Researcher: The target is a DUF7344 domain-containing protein from Natronorubrum, possibly just one domain of it: MTDRNVVGASDNTCTAISFDLLSDPCRQSIFQYVLQTRTDSVSFTELATNVGPRPASSAETDAESQALELELRHVHLPMLDDAGLLEYEPSTDRIRLDQSAFTDCLEDVHSTVTALQNASLEQSPPR

The starting binder is a nanobody, numbered sequentially along its chain: QVQLVETGGGLVQTGGSLRLSCKASGRVDGILSQGWFRQAPGKERDFVAKIGVISGRTTYADSVKGRFTISRDNASNMVYLLMNNLKPEDTAVYYCAALDWLSLLFFPASDYDYWGQGTQVTVSS

Computed backbone of the complex, before any changes:
Amino acid sequence: MTDRNVVGASDNTCTAISFDLLSDPCRQSIFQYVLQTRTDSVSFTELATNVGPRPASSAETDAESQALELELRHVHLPMLDDAGLLEYEPSTDRIRLDQSAFTDCLEDVHSTVTALQNASLEQSPPR
Amino acid sequence: QVQLVETGGGLVQTGGSLRLSCKASGRVDGILSQGWFRQAPGKERDFVAKIGVISGRTTYADSVKGRFTISRDNASNMVYLLMNNLKPEDTAVYYCAALDWLSLLFFPASDYDYWGQGTQVTVSS
């Protein structure tokens, strides 16, 4: 019952941690950007300009922008890189995006939820 | 915004085969997944099969595994359900459905966004 420490085995990147990846509004915004633009790469500056946990119409201060950039650099991009969704190289300011990895992550979450719902419905023993 | 039209339903004898087709048209560029569902009279709608538009990965309900095959032609936006070894319990209205990736970002258990009108499959003894 203490198997929480087994994460990141090869080829398990989108099955075991996909829910955690999608639980954060900033990471959800990154998914939306990547899937809407269908680009295979982006600069850090362009990404930081277009993503965030807030609606696009909200006013943004310099402090809020700097906080977002720190979160992207130190939390979100490393987390997505570790999961295999993108390649983040801080020294080059270039982010390479894997479109199929982003879609696989969404499909894995949906498949897991659907399977749990189906198992719940059909698991009554006969008579 | 997305229109789904099923064809290929009909009457077939037990043990027979049938192939359903689903044509997607309209704003199809956001579709992540397409699937088949069925609803027998007086019952809730049941999942049958689904396929990822980009990944090609397939998932089947246990009751149809080994008998049904879902496939997709990406160039034409056609999805097929090949149904072999049909049984009377497969009798239902079959629906094609499509799921937008945007819906999944906000609700992972989202129901499918777009549905066809359905096509009747009747398996006689």

Modeller: All structures and binding outcomes here are computed predictions, not laboratory measurements.

Researcher: The first design changes D to L at position 29, L to N at 32 and L to F at 105. In CDR1, the backbone of D29 hydrogen-bonds to target R38, and L32 rests against target T103, L106 and E107. In CDR3, L105 meets target F31 and Q32. Is predicted binding up, down or flat?

Modeller: Down, with no reliable placement on the target. Making position 32 polar may spoil a hydrophobic contact, and phenylalanine may crowd position 105, but the mutations' effects can't be separated.

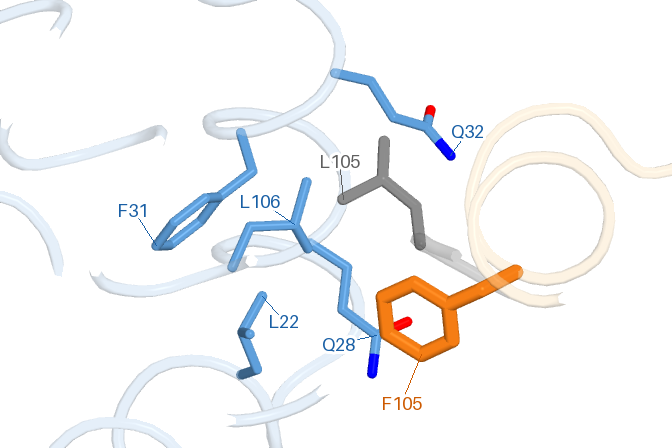
L to F at binder position 105 near target F31, Q32 and L106, with the old side chain gray, the new one orange and target residues blue. These views use one predicted model apiece and draw its polar contacts as dashes; a bond that most other predictions lack is treated as absent in the text.

Researcher: Next come D to S at position 29, the R38 contact, and I to Y at 54 in CDR2, where isoleucine lies against target S100 and T103. Does predicted binding rise?

Modeller: No, it falls, and the binder's position is again uncertain. Tyrosine could be too bulky there, or losing the negative charge near R38 could matter.

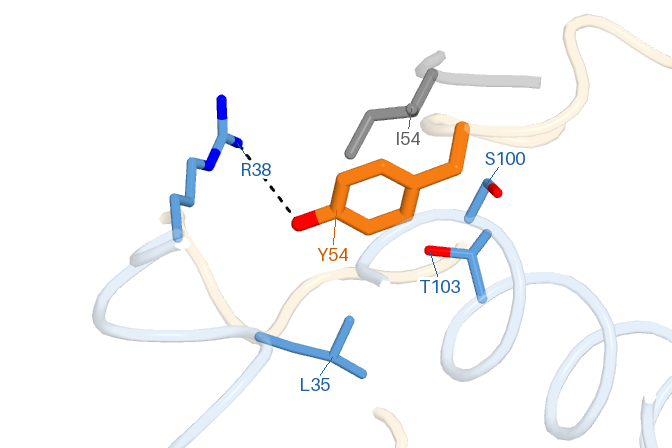
I to Y at position 54, with target R38, S100 and T103.

Researcher: K50 in CDR2 hydrogen-bonds to target H110 and S111. Would K to A at position 50 strengthen the modelled grip?

Modeller: No, the modelled grip weakens, and no convincing complex forms. This mutation stands alone, so the lysine appears to matter, probably because alanine can neither reach those residues nor hydrogen-bond through its side chain.

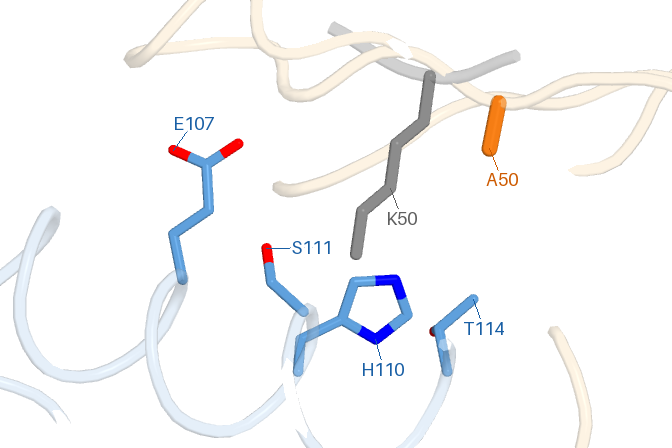
K to A at position 50, with target H110 and S111.

Researcher: Take F to Y at position 106 and S to G at 110, both in CDR3. F106 only grazes target Q28 and Q32, and S110 grazes target H110. Would this be preferred over the starting design?

Modeller: Yes, it is predicted to bind better and becomes the best design so far. Y106 settles against both glutamines and hydrogen-bonds to Q32, while the backbone of G110 hydrogen-bonds to target H110 and Q117. The added hydroxyl suits glutamine's amide, and glycine may let the loop approach more closely. Either could account for the gain.

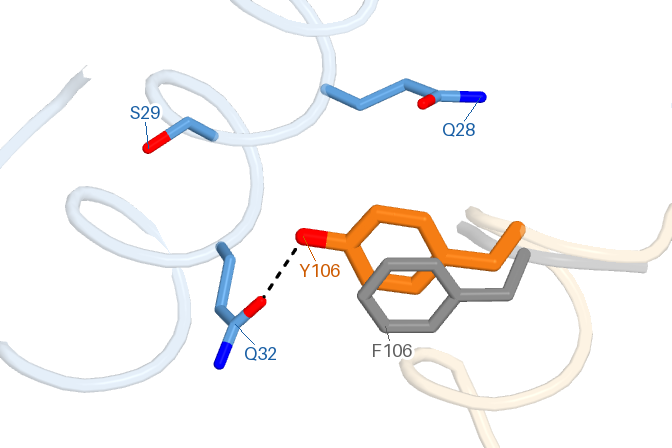
F to Y at position 106, with target Q28, S29 and Q32.

Researcher: Building on that, consider R to Y at position 57 and L to T at 104. R57 in CDR2 forms salt bridges with target E107 and D108, and the binder's L104 touches target L106 and H110. Is predicted binding up, down or flat?

Modeller: Sharply down, with no dependable binding arrangement. Tyrosine removes a positive charge from an acidic patch, and threonine puts a hydroxyl beside a target leucine. Both are plausible costs.

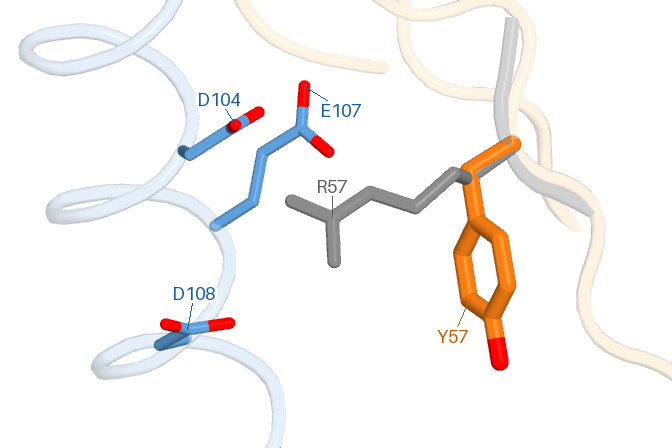
R to Y at position 57, laid onto the earlier design's pose, with target D104, E107 and D108.

Researcher: What about K to S at position 50 with Y to F at 106? K50 hydrogen-bonds to target S111, and Y106 lies against target Q28 and Q32, hydrogen-bonding to the latter. Does predicted binding rise?

Modeller: No, it falls steeply, and the binder has no clear placement. Serine, like alanine, probably lacks lysine's reach, and phenylalanine lacks the hydroxyl. Their shares of the loss are unknown.

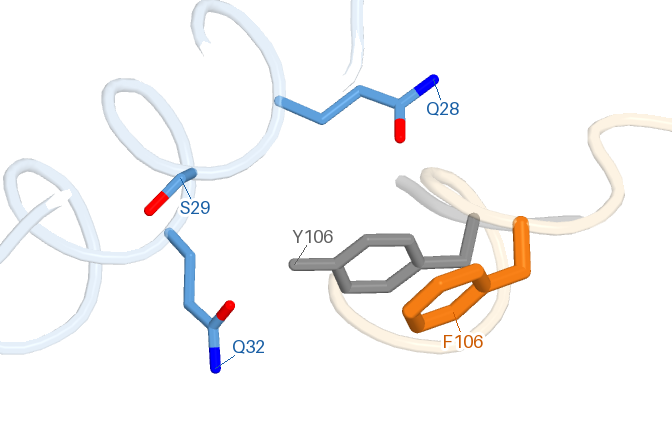
Y to F at position 106, with target Q28, S29 and Q32.

Researcher: The binder's L105 contacts target Q28, F31 and Q32, with a backbone hydrogen bond to Q28. Would L to I at position 105 strengthen the modelled grip?

Modeller: Yes, modelled binding strengthens, and this becomes the best design so far. I105 keeps those interactions and also reaches target L106. The two side chains are the same size, so isoleucine's earlier branch probably fits this largely hydrophobic spot better.

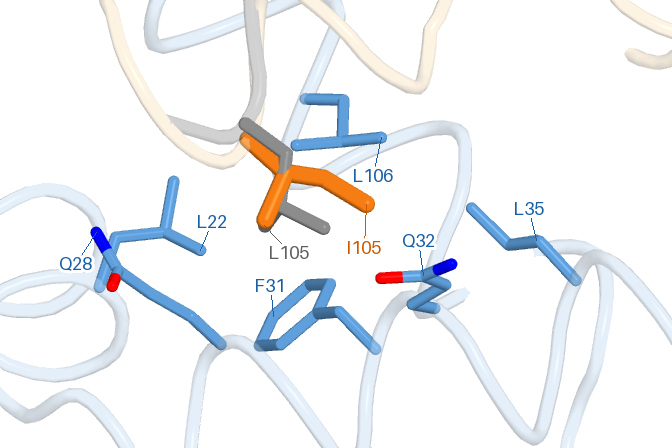
L to I at position 105, with target Q28, F31, Q32 and L106.

Researcher: Now I to L at position 54 and L to V at 104. I54 touches target T103, and the binder's L104 touches target L106 and H110. Would this be preferred over the best design so far?

Modeller: Yes, it is expected to bind better, so both mutations carry forward. L54 contacts target S100 as well as T103. V104 keeps target L106 and trades H110 for V109, a more hydrophobic neighbour. Better fit at either position could explain the result.

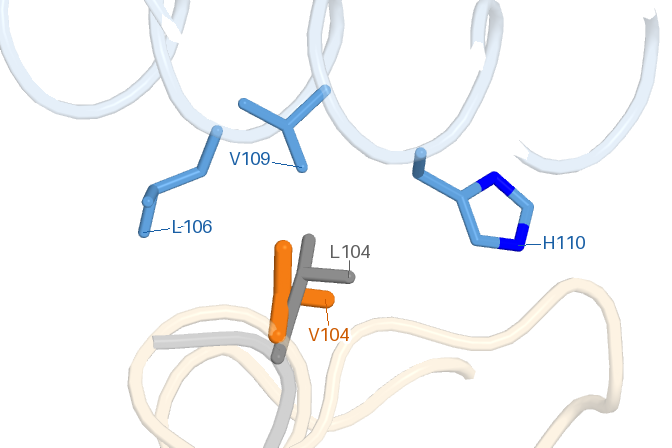
L to V at position 104, with target L106, V109 and H110.

Researcher: Another design has S to L at position 55 and W to T at 101. S55 in CDR2 hydrogen-bonds to target E107, and W101 in CDR3 covers target Q32, L35 and Q36. Is predicted binding up, down or flat?

Modeller: Far down, without a trustworthy pose. Leucine can't replace serine's side-chain hydrogen bond, and threonine covers much less surface than tryptophan, so both may contribute.

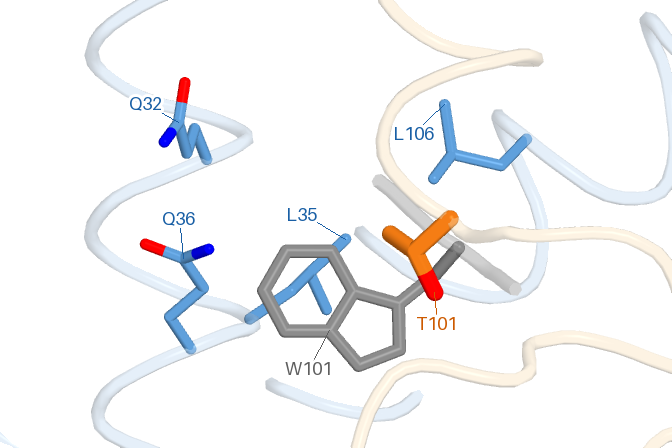
W to T at position 101, with target Q32, L35 and Q36.

Researcher: At those same contacts, does predicted binding rise with S to D at position 55 and W to L at 101?

Modeller: No, it drops heavily, and the docking stays unresolved. Aspartate would put a negative charge beside target E107. Leucine is hydrophobic but lacks tryptophan's broad, flat face. This pairing doesn't isolate either effect.

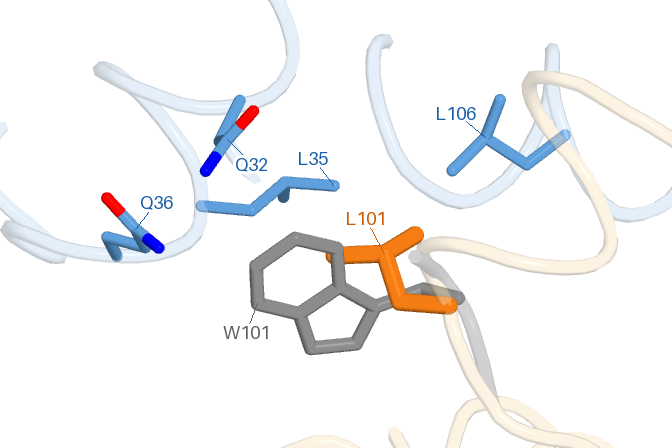
W to L at position 101, laid onto the earlier design's pose, with target Q32, L35 and Q36.

Researcher: Consider D to S at position 29, S to T at 55 and P to L at 108. D29 and S55 hydrogen-bond to target R38 and E107 respectively, and P108 in CDR3 sits against target V109. Would these strengthen the modelled grip?

Modeller: No, the modelled grip is much weaker. Both hydrogen bonds survive, but L108 makes no lasting contact, while the binder's F107 gains contacts with target F19, L22 and V109. Losing proline's rigidity may rearrange CDR3, though the other mutations can't be cleared.

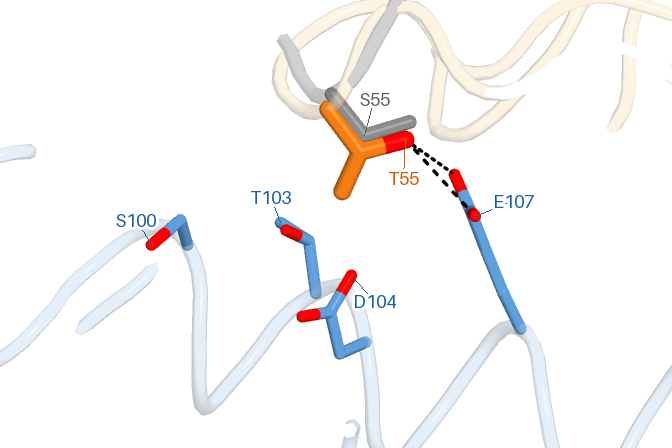
S to T at position 55, with target T103, D104 and E107.

Researcher: Next are W to Y at position 101, I to L at 105 and Y to L at 106. W101 covers target Q32, L35 and Q36, I105 meets target Q28, F31, Q32 and L106, and Y106 engages target Q28 and Q32. Would this be preferred over the best design so far?

Modeller: No, the best design so far is predicted to bind far better. Y101 keeps only L35, L105 loses Q28 along with its backbone hydrogen bond, and the binder's new L106 has no stable contact. Together, the mutations seem to loosen CDR3 from the target's glutamines.

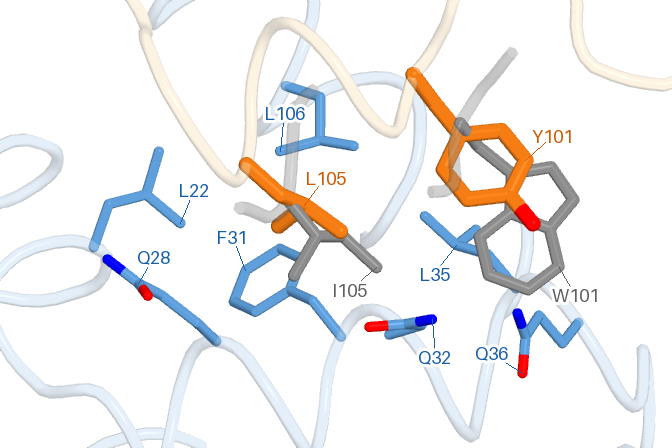
I to L at position 105 and W to Y at 101, with target Q28, F31, Q32, L35 and Q36.

Researcher: And L to T at position 32 with R to N at 57? L32 rests against target T103, L106 and E107, and R57 now forms salt bridges with target D104, E107 and D108. Is predicted binding up, down or flat?

Modeller: Down by a lot, with no credible placement. Neutral asparagine can't form salt bridges, and threonine offers less hydrophobic surface than leucine. Either loss may be responsible.

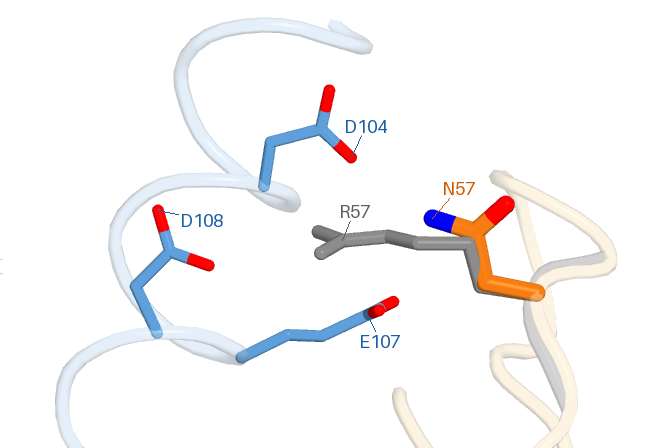
R to N at position 57, laid onto the earlier design's pose, with target D104, E107 and D108.

Researcher: Y112 in CDR3 lies against target H110. Does predicted binding rise with Y to W at position 112?

Modeller: No, it stays about flat, so the mutation isn't kept. W112 also contacts H110. Binder K50 gains a hydrogen bond to H110, and the backbone of binder A109 gains one to target Q117. Meanwhile, V104 loses target V109, Y106 loses its packing against target Q32, and G110 loses its bond to H110. These shifts may roughly cancel.

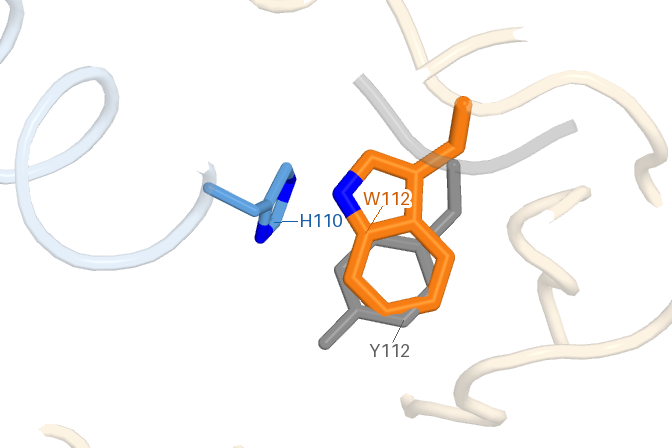
Y to W at position 112, with target H110.

Researcher: The binder's V104 touches target L106 and V109. Would V to A at position 104 strengthen the modelled grip?

Modeller: No, the modelled grip weakens greatly. A104 keeps only target L106. Binder P108 also loses target V109, and G110 loses its bond to target H110. New contacts from binder F47 to target T114 and from K50 to H110 don't compensate. Alanine is probably too small to fill this space and support the loop.

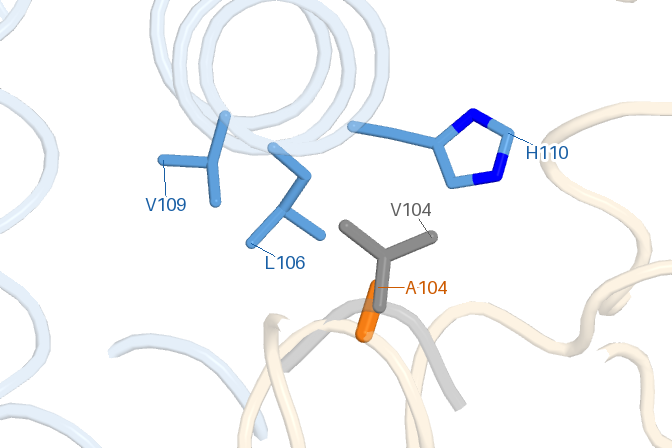
V to A at position 104, with target L106, V109 and H110.

Researcher: Take G to N at position 30, A to S at 109 and Y to W at 112. G30 in CDR1 has no persistent contact, A109 brushes target H110, V113 and Q117, and Y112 lies against H110. Would this be preferred over the best design so far?

Modeller: Yes, it is predicted to bind better, and all three mutations are kept. Each new residue contacts the target much as its predecessor does. R57 gains a hydrogen bond to the backbone of target D104, while P108 loses target V109. These contacts don't clearly explain the gain. W112 alone makes little difference, which suggests a role for N30, S109 or the combination.

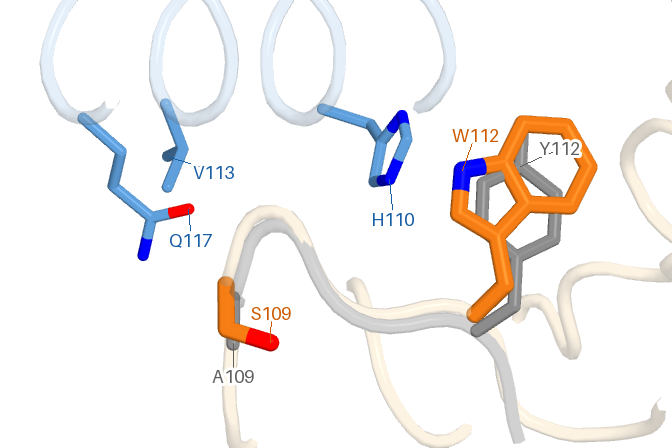
A to S at position 109 and Y to W at 112, with target H110, V113 and Q117.

Researcher: Which design is best overall?

Modeller: That last one, with a confidently modelled interface and far better predicted binding than the start: QVQLVETGGGLVQTGGSLRLSCKASGRVDNILSQGWFRQAPGKERDFVAKIGVLSGRTTYADSVKGRFTISRDNASNMVYLLMNNLKPEDTAVYYCAALDWLSVIYFPSGDWDYWGQGTQVTVSS

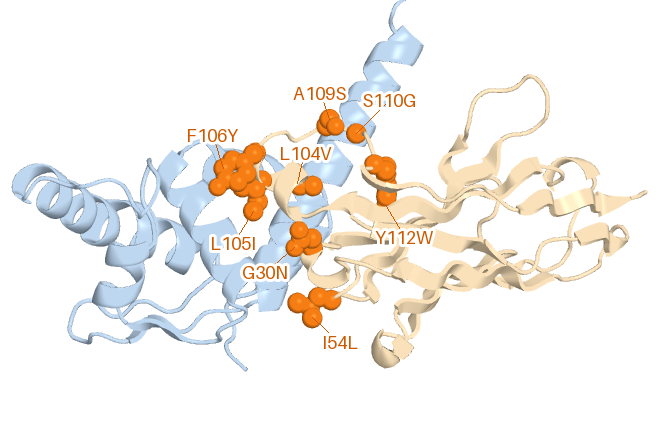
The final complex, with the target pale blue, the binder pale orange and side chains that differ from the start as orange spheres.

Researcher: What does this target want from a binder?

Modeller: The predictions favor close-fitting hydrophobic side chains flanked by polar partners. In CDR3, that means broad W101 and hydroxyl-bearing Y106 against the target's glutamines, I105 against target F31 and L106, and V104 against target L106 and V109. G110 offers a backbone hydrogen bond to target Q117, and either tyrosine or tryptophan at 112 suits target H110.

In CDR2, they favor long K50 reaching target S111, L54 against target T103, small polar S55 bonding to target E107, and positive R57 facing target D104, E107 and D108. In CDR1, L32 supplies hydrophobic contact, and D29 forms a salt bridge with target R38 in the final design.

The clearest things to avoid are alanine at binder positions 50 and 104. The predictions also disfavor designs that shrink W101, neutralize R57, make L32 polar or replace S55 or P108, though that evidence comes only from combined mutations.